Biochemist: The target is a recombinase domain-containing protein from a Verrucomicrobiota bacterium, possibly just one domain of it: MELEILQIMKQAAGTKFSYKEIGKLLDRDAYRENAHWARPILEKLAFERHIWKDEAFYVYPTEQQRSEHRRKEGKVKASGEK

The starting antibody Fv, numbered sequentially along each chain, with H: marking heavy residues, L: light ones and no prefix the target's, is: VH: QVQLQESGPGLVKPSETLSLTCTVSGGSIGGSLYSWGWIRQPPGKGLEWIGSIFLIGSKDYNPSLKSRVTISVDTSKNQFSLKMNSMTAADTAVYYCARLLVPLPGGRVLNQEDNDEYWGQGTLVTVSS VL: QSALTQPPSVSGAPGQRVAISCTGSSANIGAGYAVHWYQQLPRTAPKLLIYGNSNRASGVPDRFSGSQSGTSASLVITGLQPEDEADYFCQSYDDSLDAEVFGTGTKVTVL

The predicted pose of the binder on its target:
């Protein structure tokens, strides 16, 4: 399941998913039994930095999103505010 | 342009198994971000979703039919199929195959190619007693 | 009882406006599931008109529009034309039935 989740998110790079959306897309039967089944997998993928987490959403970033993140990080470091 | 075509017998005896195939041309099932589904319509009545497959492994079925329905994919032939066991007269309907959109929050869809659905022309299946 | 209820028929003269309601519940439209709309001409397959509540499918004229509020959705046809005479179905997902569900259907007649 972990590899399948990552495959979908890579193919839909830039799309933000909740863990419930992923759970319904990948295994509706498992979702019916436990609506939270995908959450621990997505948290692991985010902790290992295979995907990004933004509050309640998970995303496999596009190059544009990666570039924007680097630019914002550079501004924070240059300004000394963070 | 993507086209879908149903094939299979138009007549099935009571208690036997319906087997239909949907052939997809002008596009690929494998690696697509679409749902591939079967929908039926009894003559003069409304539409009933039978089930769909998302990617090559994730299946979802109408629970009212799930015990007797199987949907499968053959990516090498670019086809997906429906098997429905224990047919009765109530199963007489036009059967459609379709490439269905996958909705996302905010009125968006997951799909990358276009934001449309393609349905086959439908095939009438009569269950004759 | 159908999960999504539509009026059996509506009618209008050419050039007029008609609206088709799709009445759902907290288990479907009210749970936040998107509404799609389909046109079915006689003896043909359904054709997608509106997806995701309000987005037009490819090639659909802008005289077709969709909206959603609360537990209901609406399809509006303005500038009604003879070729719009067809059956129209809404579609959503229902948590109680664990299924994709279609509305009861509405026949649009052009007078």
């Amino acid at each position: 399941m972990e590899l399948e989740i990552l495959q979908i998110m890579k193919q839909a790079a830039g799309t933000k998913f909740s863990y419930k959306e992923i759970g319904k897309l990948l295994d509706r039967d498992a979702y019916r039994e436990n609506a939270h089944w995908a959450r621990p997998i997505l948290e692991k993928l985010a902790f290992e930095r295979h995907i990004w987490k933004d509050e309640a959403f998970y995303v496999y970033p596009t190059e544009q999103q990666r570039s924007e993140h680097r630019r914002k990080e550079g501004k924070v470091k240059a300004s000394g505010e963070k | 342009q993507v086209q879908l075509q149903e094939s299979g017998p138009g007549l099935v005896k009571p208690s036997e198994t319906l087997s239909l195939t949907c052939t997809v041309s002008g596009g690929s099932i494998g690696g697509s971000l679409y749902s591939w589904g079967w929908i039926r319509q009894p003559p003069g009545k409304g539409l009933e979703w039978i089930g769909s497959i998302f990617l090559i492994g994730s299946k979802d079925y109408n629970p009212s039919l799930k015990s007797r329905v199987t949907i499968s994919v053959d990516t090498s032939k670019n086809q997906f199929s429906l098997k429905m066991n224990s047919m009765t007269a109530a199963d007489t309907a036009v059967y459609y195959c379709a490439r269905l959109l996958v909705p996302l929050p905010g009125g968006r869809v997951l799909n990358q190619e276009d934001n449309d659905e393609y349905w086959g022309q439908g095939t009438l299946v009569t269950v004759s007693s | 009882q159908s999960a999504l209820t539509q009026p059996p028929s509506v009618s209008g003269a050419p050039g007029q406006r008609v609206a088709i309601s799709c009445t759902g519940s907290s288990a479907n439209i009210g749970a936040g599931y998107a509404v799609h709309w389909y046109q079915q001409l006689p003896r043909t397959a359904p054709k997608l008109l509106i997806y995701g509540n309000s987005n037009r499918a490819s090639g659909v004229p802008d005289r077709f529009s969709g909206s959603q509020s609360g537990t209901s959705a609406s399809l509006v046809i303005t500038g009604l034309q003879p070729e719009d005479e067809a059956d129209y179905f809404c579609q959503s997902y229902d948590d109680s039935l664990d299924a994709e569900v279609f509305g009861t259907g509405t026949k649009v007649t052009v007078l």

Structural biologist: All the structures here, and all the changes in binding, come from computation rather than measurement.

Biochemist: What happens with S to W at position H:58, Y to Q at L:93 and D to M at L:98?

Structural biologist: The mutant ranks about level with the starting sequence, which remains the parent sequence. Originally, H:S58 in CDR-H2 touches target L26, while in CDR-L3, L:Y93 hydrogen-bonds to R28 and L:D98 forms a salt bridge with R32. The mutant cannot be placed reliably on the target, so the tie says little about any of these swaps.

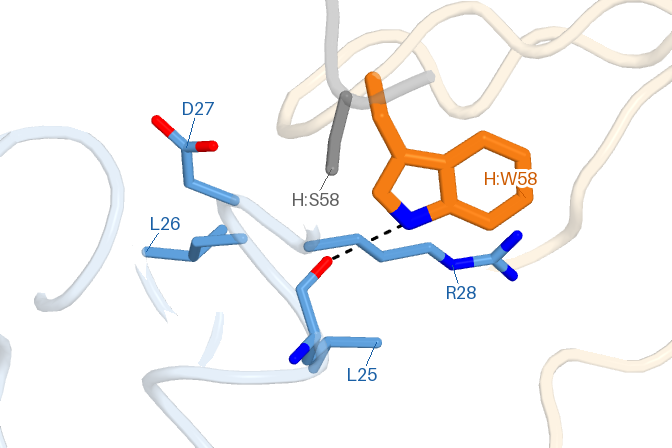
The S to W swap at H:58 near target L25, L26, D27 and R28, with the old side chain gray, the new one orange and target residues blue. Here and below, any dashes link polar atoms that lie close in one sampled model; the text goes by what most predictions agree on, which may be fewer bonds.

Biochemist: What about G to R at position H:57?

Structural biologist: That is predicted to strengthen binding, and it enters the parent sequence. The glycine in CDR-H2 has no lasting contact with the target, whereas arginine reaches E4 on a target helix and forms a salt bridge. The gain probably comes from giving that acid a long, positively charged partner.

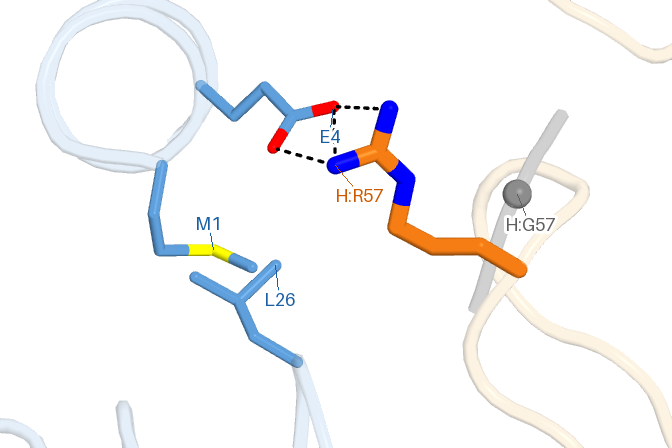
The G to R swap at H:57, with target M1, E4 and L26.

Biochemist: And P to Q at position H:105, in CDR-H3?

Structural biologist: The predicted effect is positive, so the glutamine stays. Proline rests against target E21, while the new residue makes a backbone hydrogen bond to it. Proline lacks an amide hydrogen and restricts the backbone, so replacing it may let the loop settle more closely. H:L104 now also touches E21, and L:D98 gains a salt bridge with R28.

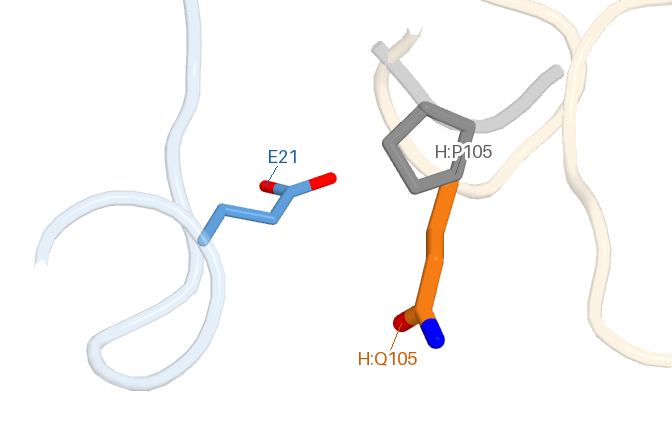
The P to Q swap at H:105, with target E21.

Biochemist: How does L to K at position H:104 fare?

Structural biologist: It ranks lower, and the parent sequence keeps leucine. That leucine lies against target F17 and E21. Lysine instead touches T15, hydrogen-bonds to the K16 backbone and pairs with E21. But H:R108 was already making those polar contacts and now loses them, and the bridge from L:D98 to R28 goes too. The lysine seems to displace a neighbor while giving up hydrophobic contact with F17.

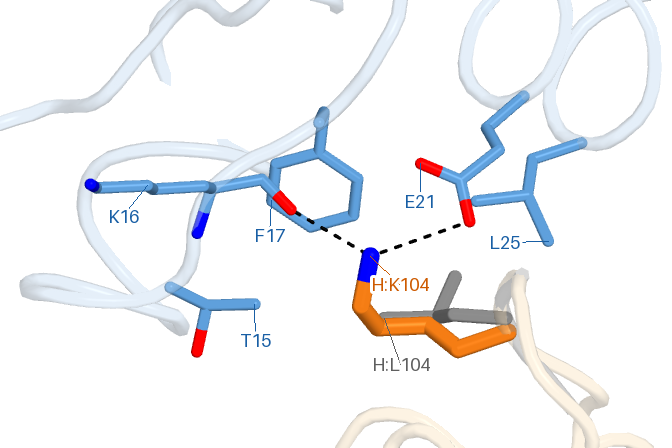
The L to K swap at H:104, with target T15, K16, F17, E21 and L25.

Biochemist: What does S to Y at position H:35 do?

Structural biologist: The modelled interaction gets stronger, and the swap is carried forward. Serine at this CDR-H1 position makes no steady contact, but tyrosine extends to target L25. Covering that hydrophobic helix residue with a ring plausibly outweighs the loss of the salt bridge between L:D98 and R28.

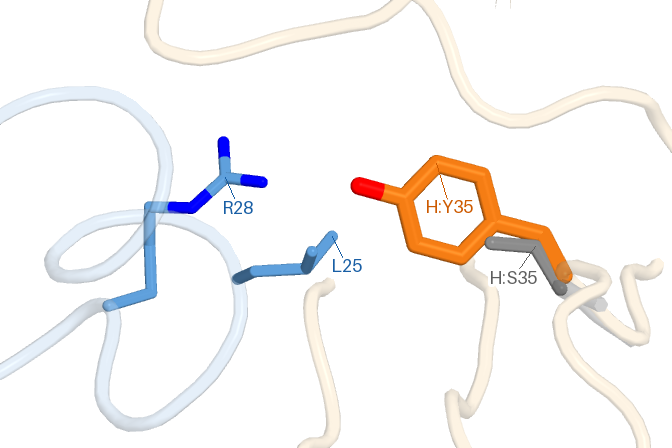
The S to Y swap at H:35, with target L25 and R28.

Biochemist: Staying in CDR-H1, what of L to Q at position H:33?

Structural biologist: It is expected to hurt badly and is dropped. Leucine sits against target Q11 and A12, where a helix gives way to a loop. With glutamine, the model finds no dependable arrangement of the complex, so I can't describe new contacts. A nonpolar side chain may be needed to seat this loop.

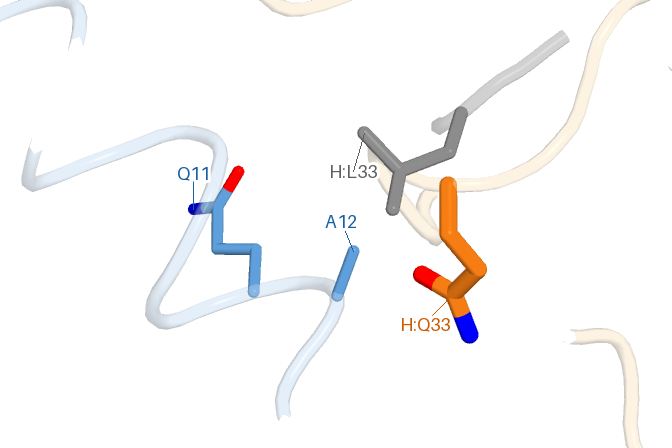
The L to Q swap at H:33, with target Q11 and A12.

Biochemist: What about R to Y at position H:108?

Structural biologist: The predicted effect is negative, so arginine remains. From CDR-H3, it hydrogen-bonds to the target's K16 backbone and forms a salt bridge with E21. Tyrosine holds no consistent contact, presumably because it cannot supply the charge and flexible reach of arginine.

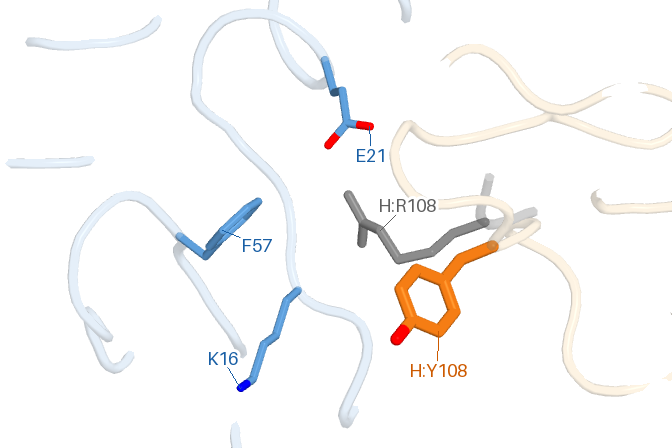
The R to Y swap at H:108, with target K16, E21 and F57.

Biochemist: Suppose we combine L to N at position H:55, S to N at H:58 and Q to G at H:112?

Structural biologist: That mutant ranks higher and becomes the parent sequence. In CDR-H2, H:N55 keeps leucine's contact with target I8 and adds a hydrogen bond to E4. H:S58 was touching L26 and bonding to the L25 backbone; asparagine keeps both, adds backbone bonds at K24 and R28, and touches D27. Its amide seems well suited to the exposed backbone at that helix end. H:F54 also gains contact with I8, while H:112 in CDR-H3 has no steady partner before or after. The credit can't be divided among the swaps.

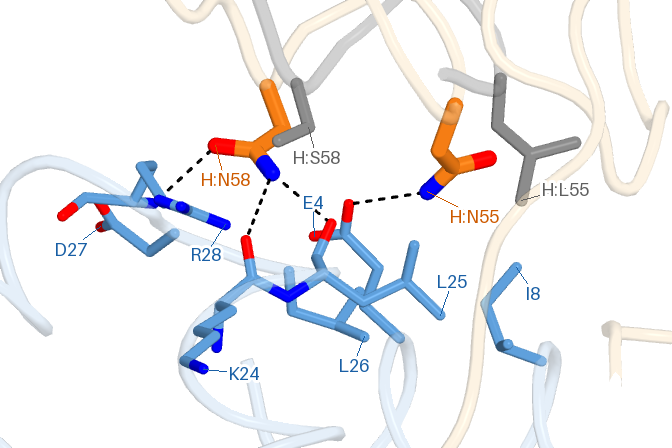
The S to N swap at H:58 and L to N swap at H:55, with target E4, I8 and K24 through R28.

Biochemist: And L to V at position H:110?

Structural biologist: This is predicted to weaken binding, so leucine is retained. Both residues reach target F17 from CDR-H3, and H:R108 even gains contact with F57. The contacts don't explain the decline, though the shorter valine may fill the space less well.

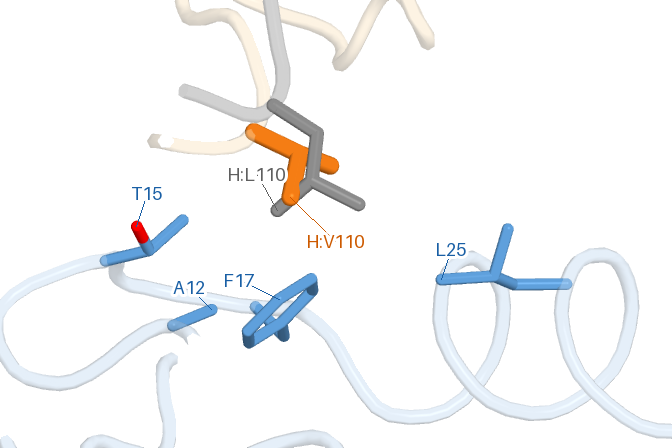
The L to V swap at H:110, with target A12, T15, F17 and L25.

Biochemist: What comes of N to F at position H:58, D to A at H:60, Y to D at L:33 and D to Y at L:98?

Structural biologist: Together they are expected to help, and all join the parent sequence. H:F58 trades the backbone hydrogen bonds for contact with target E4, I8 and L26, covering a largely hydrophobic patch. H:A60 still touches R28 but gives up salt bridges with R28 and R32. In CDR-L1, L:D33 turns a hydrogen bond with K24 into a salt bridge. L:Y98 exchanges a salt bridge with R32 for close contact with Y31 and R32.

Nearby, H:Y35 gains a hydrogen bond to R28, H:N55 gains one to Q11, and H:F54 reaches L26. H:L33 loses contact with I8, and H:K66 is no longer close to the like-charged R32. Broader aromatic coverage may repay the lost polar bonds, but no swap is tested alone.

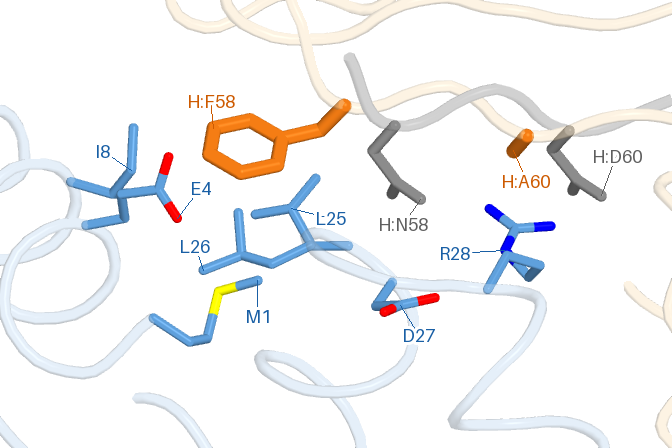
The N to F swap at H:58 and D to A swap at H:60, with target M1, E4, I8 and L25 through R28.

Biochemist: How about D to E at position L:95?

Structural biologist: The ranking hardly moves, and the parent sequence stands. Aspartate in CDR-L3 only grazes target Y31. The longer glutamate hydrogen-bonds to it and forms a salt bridge with K24, but L:Y98 loses its own contact with Y31. The gains and the loss may cancel, especially as K24 already has an acidic partner.

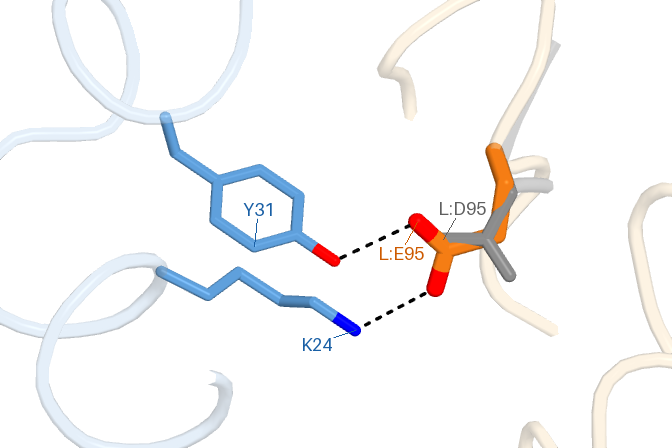
The D to E swap at L:95, with target K24 and Y31.

Biochemist: Take S to V at position H:32, F to Y at H:58, K to Y at H:59 and Y to R at L:93. What happens?

Structural biologist: The modelled interaction gets much weaker, and none is kept. H:V32 meets target Q11 more fully than serine did, H:Y58 hydrogen-bonds to E4 while still touching I8 and L26, and H:59 stays uninvolved. L:Y93 was lying against K24 and R28, whereas arginine puts a positive charge close to R28. H:Y35 loses L25 and R28, and H:G31 loses its bond to Q11, although L:D95 picks up K24 and Y31. Charge repulsion is a plausible culprit, but the other swaps may contribute.

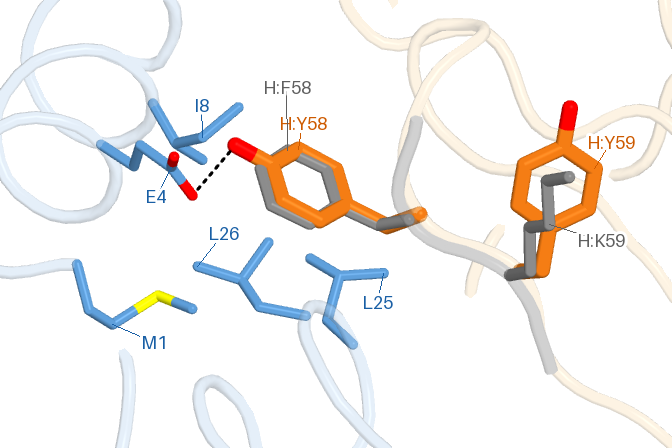
The F to Y swap at H:58 and K to Y swap at H:59, with target M1, E4, I8, L25 and L26.

Biochemist: What about G to D at position H:31, F to Y at H:54 and L to F at H:110?

Structural biologist: This mutant ranks lower and is set aside. H:D31 loses the backbone hydrogen bond that glycine made with target Q11, and H:N55 lets go of Q11 too. H:Y54 keeps the contacts with I8, L25 and L26, and H:F110 adds A12 to T15 and F17. H:R108 also reaches F57, and L:D95 reaches Y31. The lost Q11 bonds, or a hydroxyl among hydrophobic residues, could be responsible; the combination leaves that open.

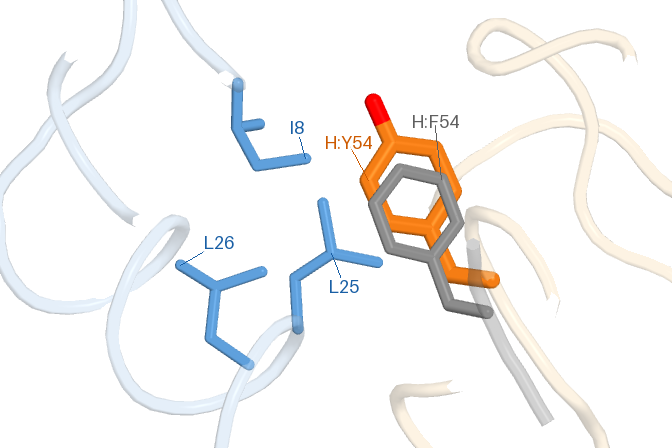
The F to Y swap at H:54, with target I8, L25 and L26.

Biochemist: And F to L at position H:54, K to D at H:59, L to Y at H:104 and R to V at H:108?

Structural biologist: The predicted effect is strongly negative, leaving the parent sequence as it is. There, H:F54 covers target I8, L25 and L26, H:L104 touches F17 and E21, H:R108 bonds to K16 and E21, and H:K59 has no regular partner. The mutant's placement is too uncertain to read contacts from. Losing the arginine fits the earlier decline at H:108, but need not be the whole cause.

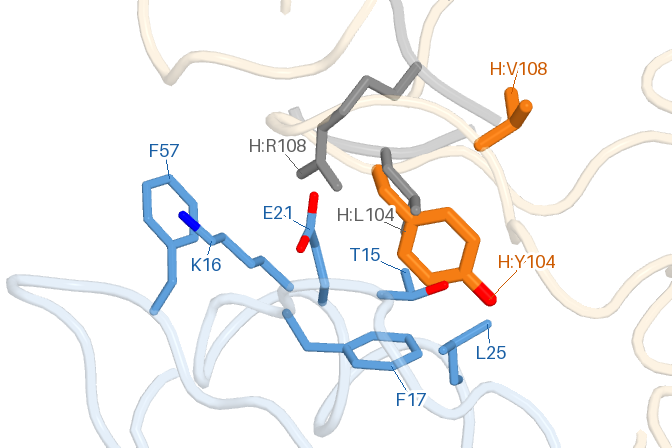
The L to Y swap at H:104 and R to V swap at H:108, with target T15, K16, F17, E21, L25 and F57.

Biochemist: What does G to N at position H:31 do by itself?

Structural biologist: The predicted effect is about neutral, so glycine stays. Asparagine preserves the hydrogen bond to target Q11. That bond uses the CDR-H1 backbone, which may be why this side chain adds nothing.

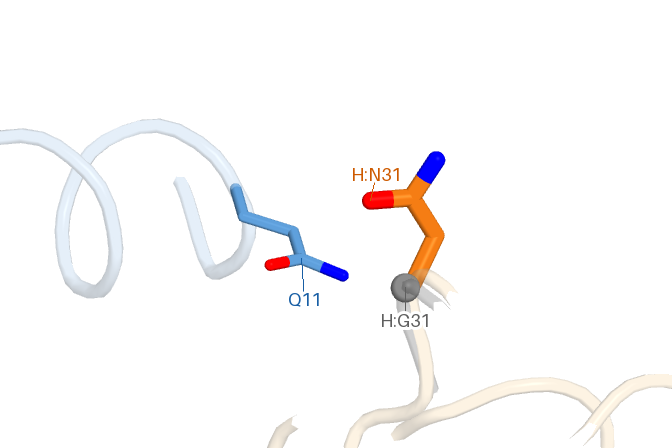
The G to N swap at H:31, with target Q11.

Biochemist: And Y to F at position H:35?

Structural biologist: It ranks much the same and isn't adopted. Phenylalanine keeps the contact with target L25 but cannot hydrogen-bond to R28, while L:D95 gains contact with Y31. This suggests the ring matters more than the hydroxyl.

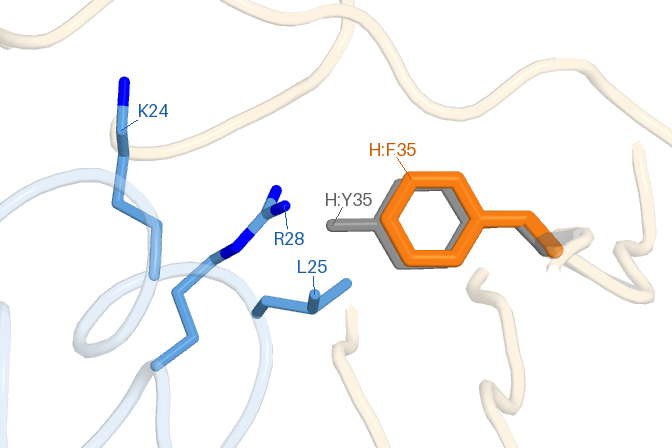
The Y to F swap at H:35, with target K24, L25 and R28.

Biochemist: How does L to I at position H:110 compare?

Structural biologist: Predicted binding is essentially unchanged, and leucine remains. Isoleucine still meets target F17, though no longer T15. Since it matches leucine in size and the smaller valine ranked lower, sufficient bulk seems more important than the branching pattern.

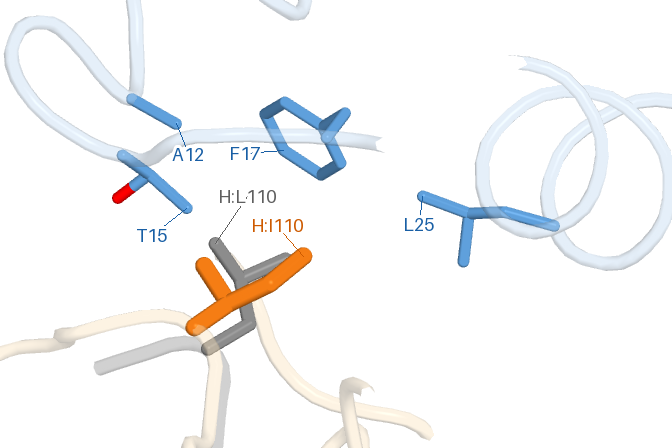
The L to I swap at H:110, with target A12, T15, F17 and L25.

Biochemist: What about Y to H at position L:98?

Structural biologist: That is expected neither to help nor to hurt, so tyrosine stays. Histidine keeps contact with target R32 but loses Y31. H:P63 comes away from R32, L:Y93 comes away from R28, and H:K66 again sits near the like-charged R32. A smaller ring appears tolerated, though the contacts don't explain why those changes cost so little.

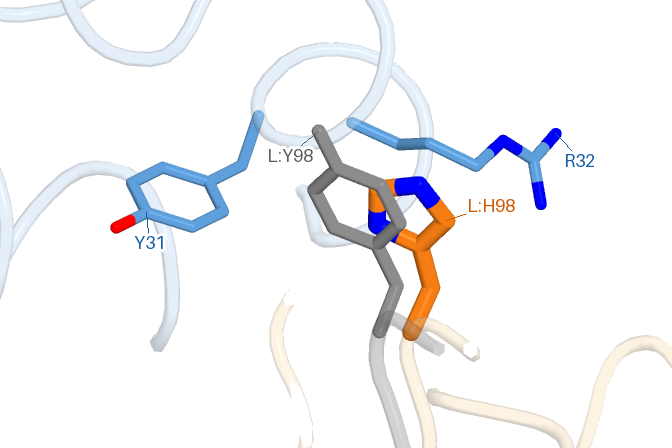
The Y to H swap at L:98, with target Y31 and R32.

Biochemist: Which design comes out best overall?

Structural biologist: The current parent sequence, which ranks far higher than the start and has a confidently modelled interface. It carries H:Y35, H:N55, H:R57, H:F58, H:A60, H:Q105, H:G112, L:D33 and L:Y98.

Its sequence is: VH: QVQLQESGPGLVKPSETLSLTCTVSGGSIGGSLYYWGWIRQPPGKGLEWIGSIFNIRFKAYNPSLKSRVTISVDTSKNQFSLKMNSMTAADTAVYYCARLLVPLQGGRVLNGEDNDEYWGQGTLVTVSS VL: QSALTQPPSVSGAPGQRVAISCTGSSANIGAGDAVHWYQQLPRTAPKLLIYGNSNRASGVPDRFSGSQSGTSASLVITGLQPEDEADYFCQSYDDSLYAEVFGTGTKVTVL

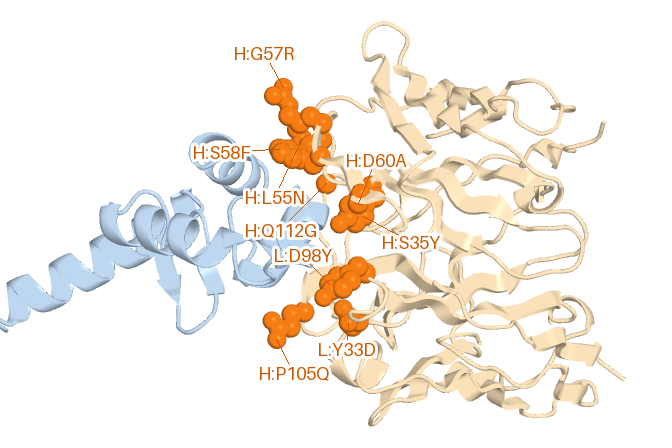
The whole final complex, with the target pale blue, the binder pale orange and side chains that differ from the start as orange spheres.

Biochemist: So what does this target want from a binder?

Structural biologist: The predictions favor aromatic cover for target I8, L25 and L26, supplied by H:F54, H:F58 and either Y or F at H:35. They favor leucine at H:33 beside Q11 and A12, and, against F17, leucine at H:104 and leucine or isoleucine at H:110.

Around that core, they favor arginine at H:57 for E4, and at H:108 for E21 and the K16 backbone, with glutamine over proline at H:105. The best design also bonds to Q11 through H:G31 and H:N55, pairs L:D33 with K24, and lays rings from L:93 and L:98 along the basic K24, R28 and R32, though those contributions are less clearly separated.

The predictions argue against glutamine at H:33, valine at H:110, removing H:R108, or adding a lysine that competes with it, and more tentatively against positive charge beside R28. An extra salt bridge seems most useful where the target residue has no partner yet and no existing contact is displaced.